Researcher: The antibody covers a helical face and the neighbouring strand of an HPF/RaiA family ribosome-associated protein from an Acidobacteriota bacterium.

Target: MAKVTFTVNELHASDPGLAQELETEISSAAERSDPRRSLDCRILVDHDLEGRPARVRVQFERPGWVKSFGVSLNQPLSDVRQAAEGVLGSR

Starting antibody: VH: EVQLVESGGGLVQPGGSLRLSCAASGFTFSIYQMNWVRQAPGKGLEWVANIYSSRSSTYYVDSVRGRFTISRDNAKNSLYLQMNSLRAEDTAVYYCARLSRKKDGTVELLLDYWGQGTLVTVSS VL: DIQMTQSPSTLSASVGDRVTITCRASQSVGSWLAWYQQKPRKAPKLLIYKASTLQSGVPSRFSGSGSGTEFTLTISSLQPDDFATYYCQQLLDPPYTFGGGTKVEIK

The two are predicted to dock like this:
Amino acid sequence: MAKVTFTVNELHASDPGLAQELETEISSAAERSDPRRSLDCRILVDHDLEGRPARVRVQFERPGWVKSFGVSLNQPLSDVRQAAEGVLGSR
Amino acid sequence: EVQLVESGGGLVQPGGSLRLSCAASGFTFSIYQMNWVRQAPGKGLEWVANIYSSRSSTYYVDSVRGRFTISRDNAKNSLYLQMNSLRAEDTAVYYCARLSRKKDGTVELLLDYWGQGTLVTVSS
Amino acid sequence: DIQMTQSPSTLSASVGDRVTITCRASQSVGSWLAWYQQKPRKAPKLLIYKASTLQSGVPSRFSGSGSGTEFTLTISSLQPDDFATYYCQQLLDPPYTFGGGTKVEIK
Repeated sequence: MAKVTFTVNELHASDPGLAQELETEISSAAERSDPRRSLDCRILVDHDLEGRPARVRVQFERPGWVKSFGVSLNQPLSDVRQAAEGVLGSR
Repeated sequence: EVQLVESGGGLVQPGGSLRLSCAASGFTFSIYQMNWVRQAPGKGLEWVANIYSSRSSTYYVDSVRGRFTISRDNAKNSLYLQMNSLRAEDTAVYYCARLSRKKDGTVELLLDYWGQGTLVTVSS
Repeated sequence: DIQMTQSPSTLSASVGDRVTITCRASQSVGSWLAWYQQKPRKAPKLLIYKASTLQSGVPSRFSGSGSGTEFTLTISSLQPDDFATYYCQQLLDPPYTFGGGTKVEIK
């Protein structure tokens, strides 16, 4: 069973529904990609020039290993799942 | 108290259309994913569709894809299922269900609250 | 799509019996599995989520076990209120498929 620990999720304050849905999609992708390994995850929000949330960066961490990807807030959550699976399936 | 109340079921001819509604109360509707699950008379449960709370992303069982559209109006605390090109095999009780997320070290999903169901009969 | 297979389809039992129902997934679902109870003409009621965690208000005679592809629901001492149909559901990947159901009947 893949265990994903969300050490930071910056969306919880501003968009708690999206925060929860991203955690769910990332957790599902981790189980499908590598069910035997645990990882830490940070969900970070980039803002546009007007200070509004525009992009989400997802950062995975293990000892000696860091990978990340970004998605626009307008992307379908299925795209987030696919991106996470791609990153977790690579070395 | 969480309540989900389905409506809009009825008798319709094959090829017809019907719109189901689910009125939600007793919880913050806008932060929960919502599902439709159906049950043909005398048969088991079949998951039909899911809609996300924040991005309106949707998933469907293959047999209804292209014919059914799940939607929601968060201002009215309402979930909908537009059913087009209905077939006899769509005859079922349709349940509205809340998809809840719990976190205890890991993320987990469950359908914790269900409505009473509304019957759709597709018959010549 | 992940297929869920329940066995048995029908089970006859007496009050006081230990009842075991099994659910098999066509591919691993980890612990992303729930169990529901349904009585005639009523909506399903959640019993267990995350394969083994008991929902609040559900009697402790119900328990769930398993991970990956094989799961069990156990009723340690069957009570009159437990005659019903039971369903498993995987919640890892849509479509969130149900098992075919197990009807528990009075012997």

Modeller: Structures and outcomes here are all computed at the interface, not measured. With each chain numbered sequentially, the heavy chain meets the target around Glu21, Glu23 and Thr24, and the light chain around Ser28 and Arg32.

Researcher: What does heavy-chain Gly105Tyr do? This CDR-H3 glycine only grazes target Lys3 and Val4.

Modeller: The design ranks about level with the baseline, which stays. Tyrosine merely brushes the same residues.

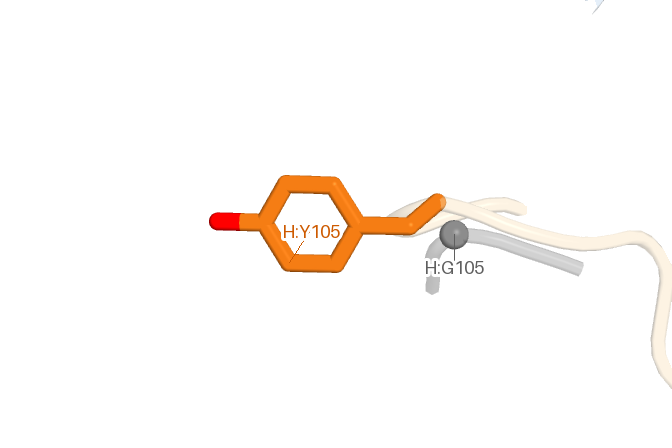
Heavy-chain Gly105Tyr, with no target residue near enough to draw; close-ups show old side chains gray, new ones orange and target residues blue. Dashes in these pictures mark polar contacts in a single prediction; the text follows the consensus of the predictions, so the two can differ.

Researcher: And heavy-chain Ser53Pro + Ser54Asn + Lys103Tyr + Thr106Ser? Both serines hydrogen-bond to target Glu21, Lys103 pairs with Glu23, and Thr106 touches Lys3.

Modeller: That ranks far lower, with no reliable pose. Proline cannot donate hydrogen bonds to Glu21, a possible cause, though no edit is isolated.

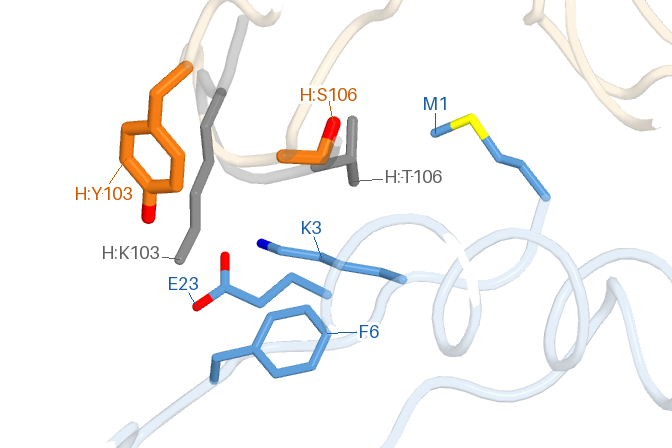
Heavy-chain Lys103Tyr + Thr106Ser, overlaid on the baseline pose near target Lys3, Phe6 and Glu23.

Researcher: What about light-chain Gly30Asn, where CDR-L1 skims target Glu31?

Modeller: It is predicted to diminish binding greatly, and placement becomes uncertain. Perhaps the loop needs glycine's small size or backbone freedom.

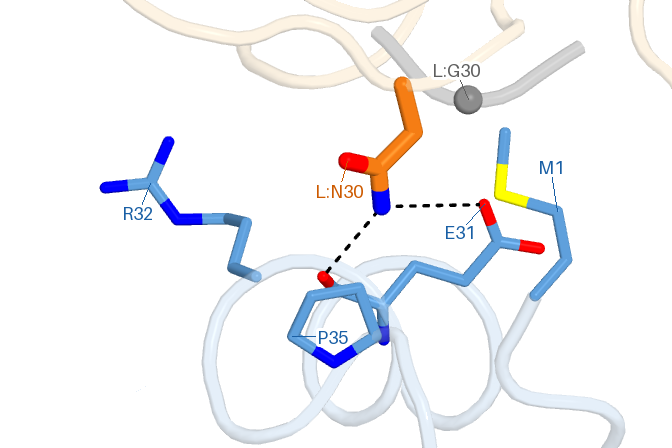
Light-chain Gly30Asn near target Glu31 and Arg32.

Researcher: Heavy-chain Arg101Lys? The arginine rests on target Gln20 and forms a salt bridge with Glu23.

Modeller: This ranks lower and yields no trustworthy pose. Lysine keeps the charge, so arginine's broad, flat end may be what it lacks.

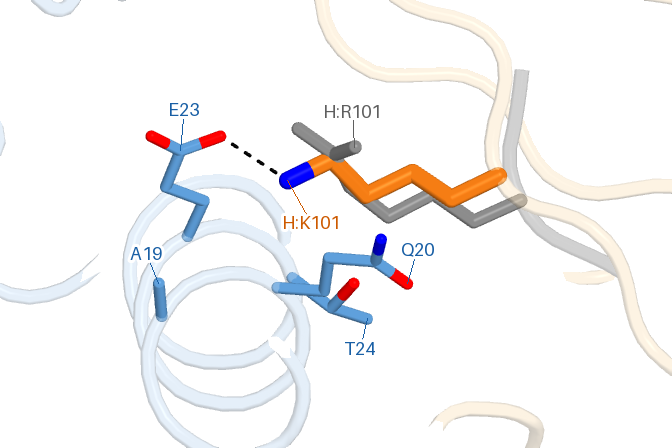
Heavy-chain Arg101Lys near target Gln20 and Glu23.

Researcher: Take heavy-chain Tyr59Asp + Arg101Tyr + Lys103Tyr. Tyr59 grazes target Ser78, and the other two pair with Glu23.

Modeller: The design ranks far lower, without a settled pose. Removing positive charges while adding a negative one may suit this acidic helix poorly, but the edits cannot be separated.

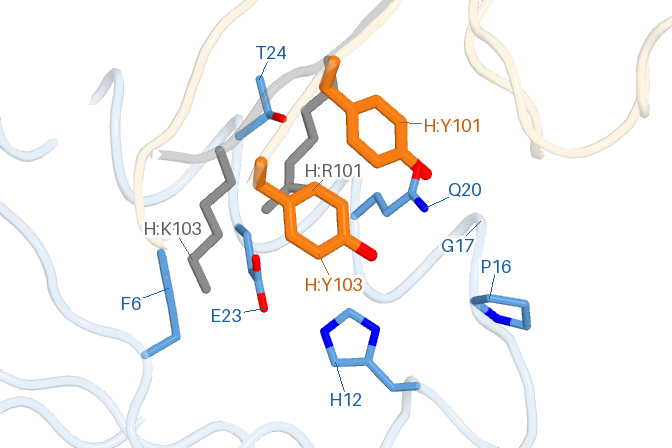
Heavy-chain Arg101Tyr + Lys103Tyr, overlaid on the baseline pose near target Phe6, Gln20 and Glu23.

Researcher: How does heavy-chain Gly105Arg fare, at the glycine beside target Lys3 and Val4?

Modeller: It is predicted to boost binding and becomes the baseline. Arg105 lies against target Thr5 and makes a backbone-to-backbone hydrogen bond with Phe6, while heavy-chain Lys103 loses its salt bridge. Engaging the strand apparently outweighs that loss.

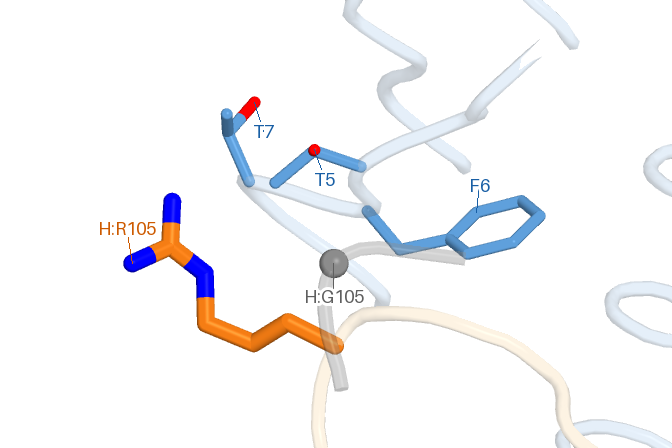
Heavy-chain Gly105Arg near target Thr5 and Phe6, with the old binder overlaid on the new pose.

Researcher: Now heavy-chain Arg101Tyr + Lys103Tyr + Thr106Glu + Leu110Met? Arg101 holds target Gln20 and Glu23, Thr106 touches Lys3 and Thr5, and the others lack steady contacts.

Modeller: This ranks higher and is carried forward. Tyr101 rests on Gln20 and hydrogen-bonds to Glu23, Tyr103 lies against Phe6 and bonds to its backbone, and Glu106 pairs with Lys3. Met110 makes no steady contact, and Arg105 lets go of the strand. Tyrosine's ring and hydroxyl plausibly suit this mixed surface, but the same pair ranked far lower alongside Asp59, so context matters.

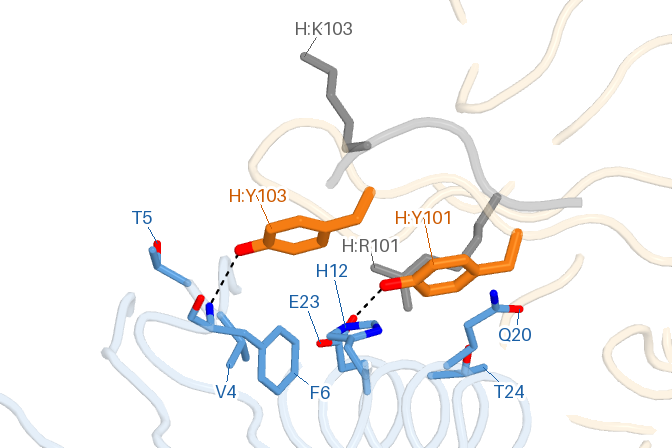
Heavy-chain Arg101Tyr + Lys103Tyr near target Phe6, Gln20 and Glu23.

Researcher: Consider heavy-chain Tyr103Lys + Glu106Ser + Leu109Val with light-chain Trp32His. The old residues touch target Phe6, Lys3, Thr24, and Ser27 with Ser28, respectively.

Modeller: Together they are predicted to diminish binding sharply. Lys103 pairs with Glu23 instead, Ser106 loses Lys3, Val109 hardly reaches Thr24, and His32 shifts to Glu31. The regained salt bridge seems poor compensation for so much lost packing.

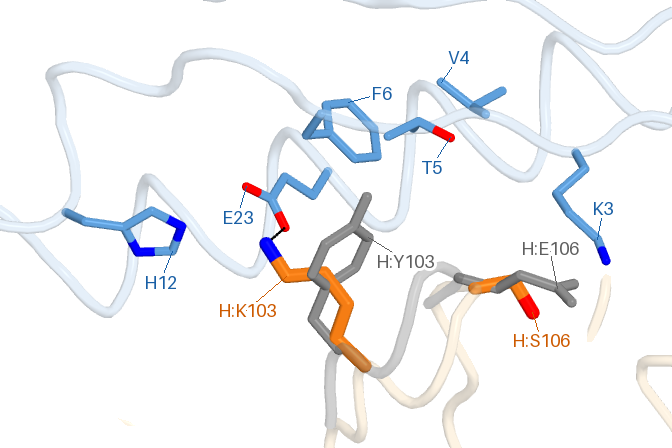
Heavy-chain Tyr103Lys + Glu106Ser near target Lys3, Phe6 and Glu23.

Researcher: And heavy-chain Tyr52Arg + Ser54Tyr + Tyr101His with light-chain Leu92Thr? Tyr52 touches target Glu21, Glu25 and Leu77; Ser54 bonds to Glu21, Tyr101 to Glu23; Leu92 lies against Ser28, Glu31 and Arg32.

Modeller: The design ranks far lower and cannot be placed reliably. Several anchors change at once, so the cause is unresolved.

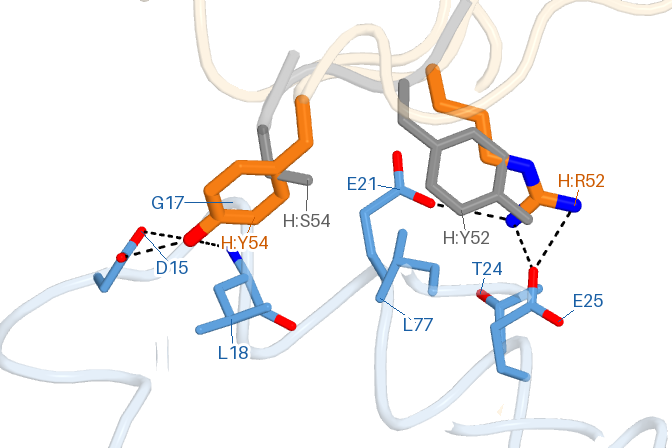
Heavy-chain Tyr52Arg + Ser54Tyr near target Glu21, Glu25 and Leu77.

Researcher: What of heavy-chain Tyr101Phe + Arg105Lys with light-chain Ser31Tyr + Leu92Pro? Tyr101 and Leu92 hydrogen-bond to target Glu23 and Ser28, while Arg105 and Ser31 skim Val4 and Met1.

Modeller: Far lower in rank, with an uncertain pose. Phenylalanine lacks the hydroxyl and proline constrains the backbone; either could contribute.

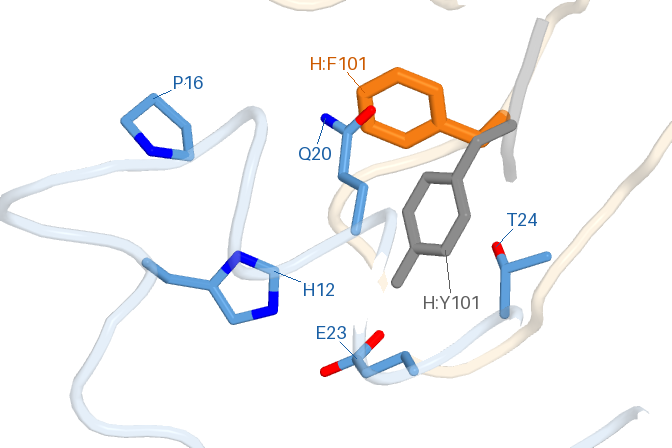
Heavy-chain Tyr101Phe, overlaid on the baseline pose near target Gln20 and Glu23.

Researcher: Heavy-chain Tyr103Lys + Glu106Ser with light-chain Leu92Phe? The old residues engage target Phe6, Lys3 and the patch around Ser28, respectively.

Modeller: These are predicted to diminish binding greatly. Phe92 keeps leucine's contacts, but Lys103 turns to Glu23 and Ser106 has no steady partner. Releasing the strand may be costly.

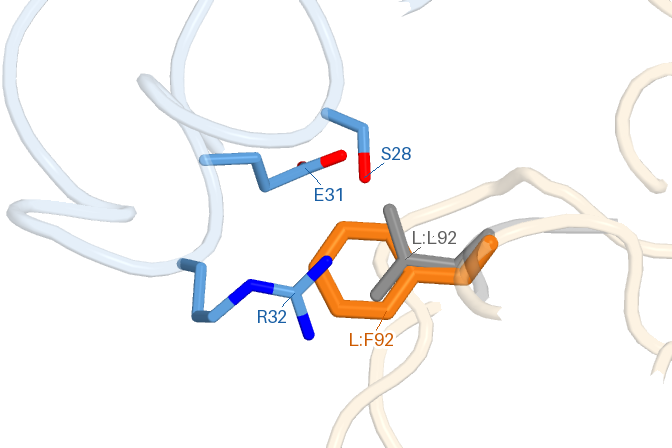
Light-chain Leu92Phe near target Ser28, Glu31 and Arg32.

Researcher: Then light-chain Leu92Phe alone, replacing the leucine against target Ser28, Glu31 and Arg32?

Modeller: It ranks lower, though less severely, suggesting the heavy-chain pair added to the previous loss. Phe92 keeps the same partners, so its contacts don't explain the drop. Elsewhere new hydrogen bonds form, but heavy-chain Arg105 approaches like-charged target Lys3.

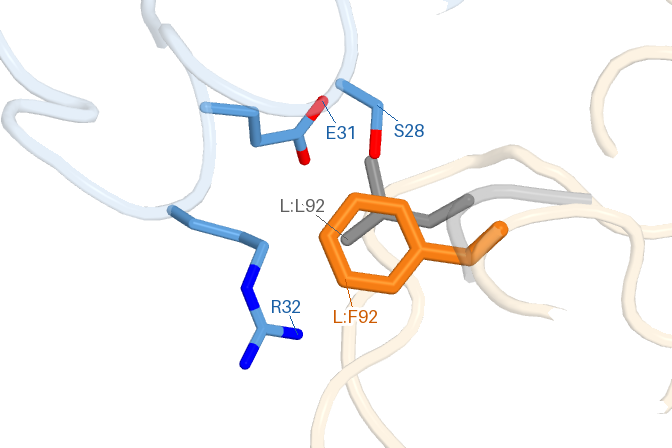
Light-chain Leu92Phe alone near target Ser28, Glu31 and Arg32.

Researcher: What does light-chain Gly30Glu do? The glycine now skims target Met1 and Glu31.

Modeller: The design ranks far lower, with no dependable pose. Repulsion from Glu31 may add to the difficulty of fitting a side chain here.

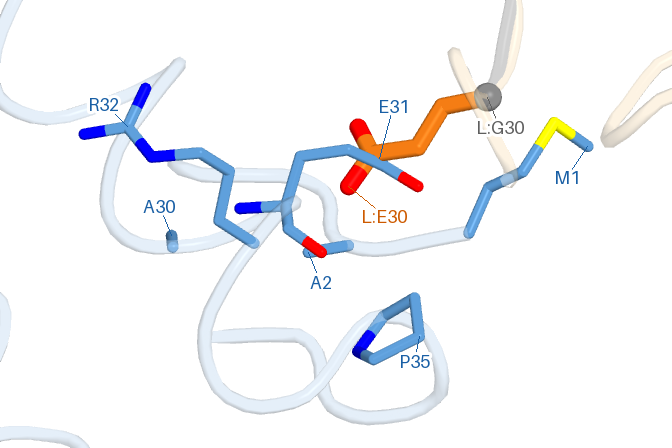
Light-chain Gly30Glu, overlaid on the baseline pose near target Met1 and Glu31.

Researcher: And light-chain Gly30Tyr, at that same lightly touching glycine?

Modeller: It is predicted to diminish binding greatly. Tyr30 lies against target Glu31 and Arg32 and bonds to the Glu31 backbone, but light-chain Leu92 loses Glu31. The ring may disturb its neighbours' fit.

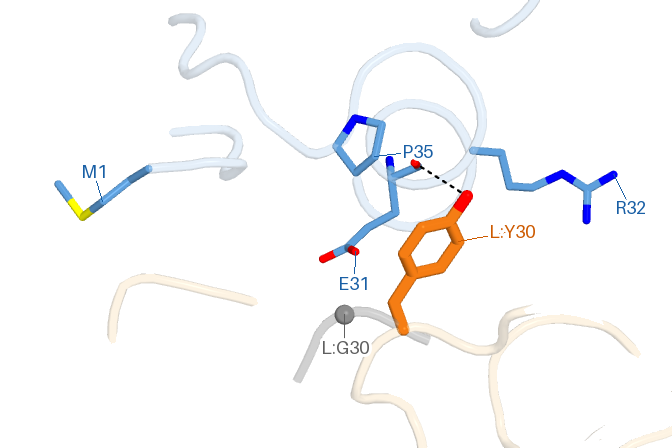
Light-chain Gly30Tyr near target Glu31 and Arg32.

Researcher: Light-chain Gly30His, again beside target Met1 and Glu31?

Modeller: This ranks lower, by a smaller margin. Histidine hydrogen-bonds to Glu31's side chain and backbone, perhaps partly offsetting the cost of replacing glycine.

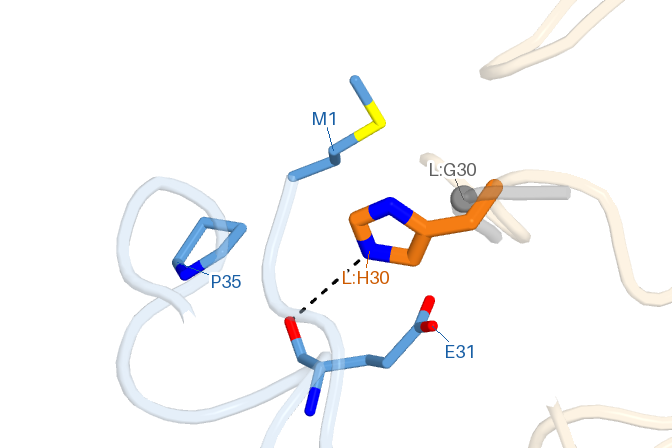
Light-chain Gly30His near target Met1 and Glu31.

Researcher: How about heavy-chain Asp104Gln + Arg105Gly with light-chain Pro94Leu? Asp104 has no steady contact, Arg105 grazes target Val4, and Pro94 grazes Arg81.

Modeller: The combination is predicted to boost binding and becomes the baseline. Gln104 has no steady partner, Gly105 brushes Lys3 and Val4, and Leu94 brushes Arg81. Contacts don't explain the gain; altered loop flexibility might.

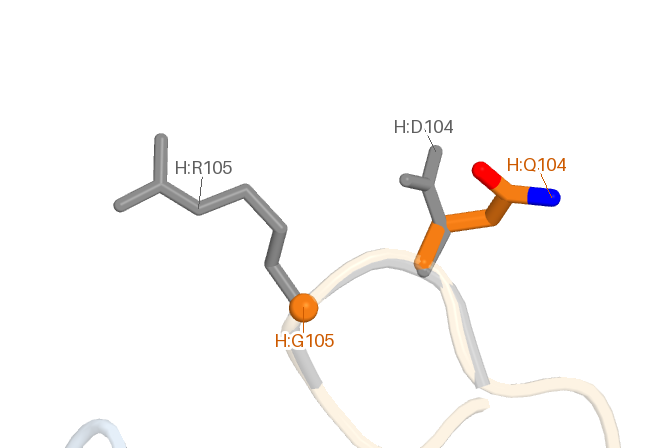
Heavy-chain Asp104Gln + Arg105Gly, with no target residue near enough to draw.

Researcher: And light-chain Trp32Phe? The tryptophan covers target Ser27 and Ser28.

Modeller: It ranks lower. Phenylalanine scarcely reaches Ser27, and light-chain Leu92 loses its packing against Arg32. The larger ring probably fills this space and supports its neighbour.

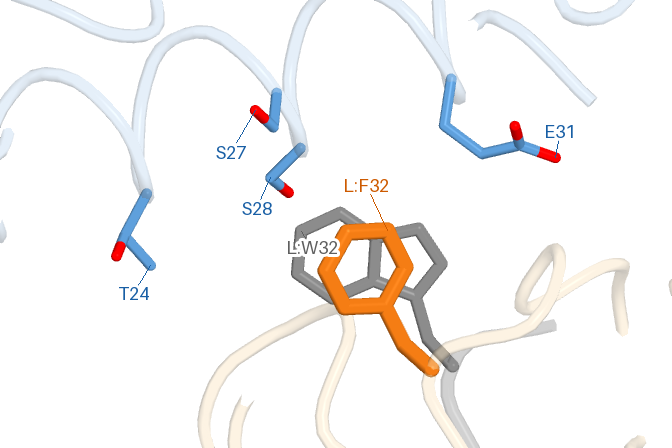
Light-chain Trp32Phe near target Ser27 and Ser28.

Researcher: Which design ranks highest overall?

Modeller: The one carrying heavy-chain Arg101Tyr + Lys103Tyr + Asp104Gln + Thr106Glu + Leu110Met and light-chain Pro94Leu, with heavy-chain position 105 back to glycine. It ranks far above the start, with a moderately confident predicted interface.

Its sequence: VH: EVQLVESGGGLVQPGGSLRLSCAASGFTFSIYQMNWVRQAPGKGLEWVANIYSSRSSTYYVDSVRGRFTISRDNAKNSLYLQMNSLRAEDTAVYYCARLSYKYQGEVELMLDYWGQGTLVTVSS VL: DIQMTQSPSTLSASVGDRVTITCRASQSVGSWLAWYQQKPRKAPKLLIYKASTLQSGVPSRFSGSGSGTEFTLTISSLQPDDFATYYCQQLLDLPYTFGGGTKVEIK

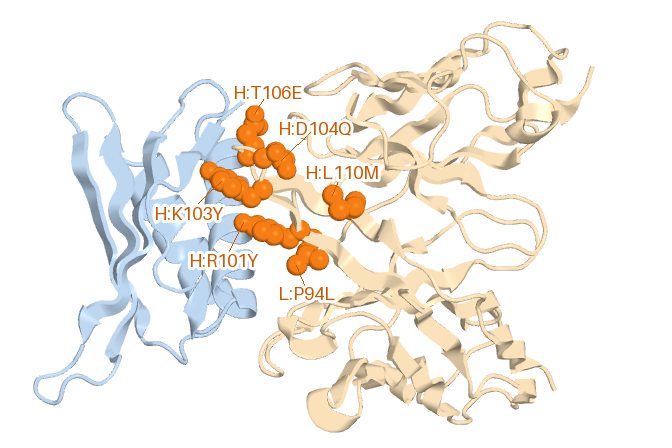
The whole complex, with the target pale blue, the binder pale orange and side chains differing from the start as orange spheres.

Researcher: So what does this target want from a binder?

Modeller: The predictions favor packing combined with hydrogen bonds along the helix and strand. On the heavy chain, Tyr52 and the small, polar Ser53 hold target Glu25 and Glu21. Tyr101 bonds to Glu23 and Tyr103 engages Phe6, although their benefit appears only in a combined edit. Hydrophobic Val107 and Leu109 cover Thr24.

On the light chain, they favor a large ring at Trp32 over target Ser27 and Ser28, aliphatic Leu92 beside it, and acidic Asp93 against target Arg32. They disfavor replacing light-chain Gly30, even when that adds contacts, shrinking Trp32, enlarging Leu92 to phenylalanine, or giving up heavy-chain Tyr103 and Glu106 together.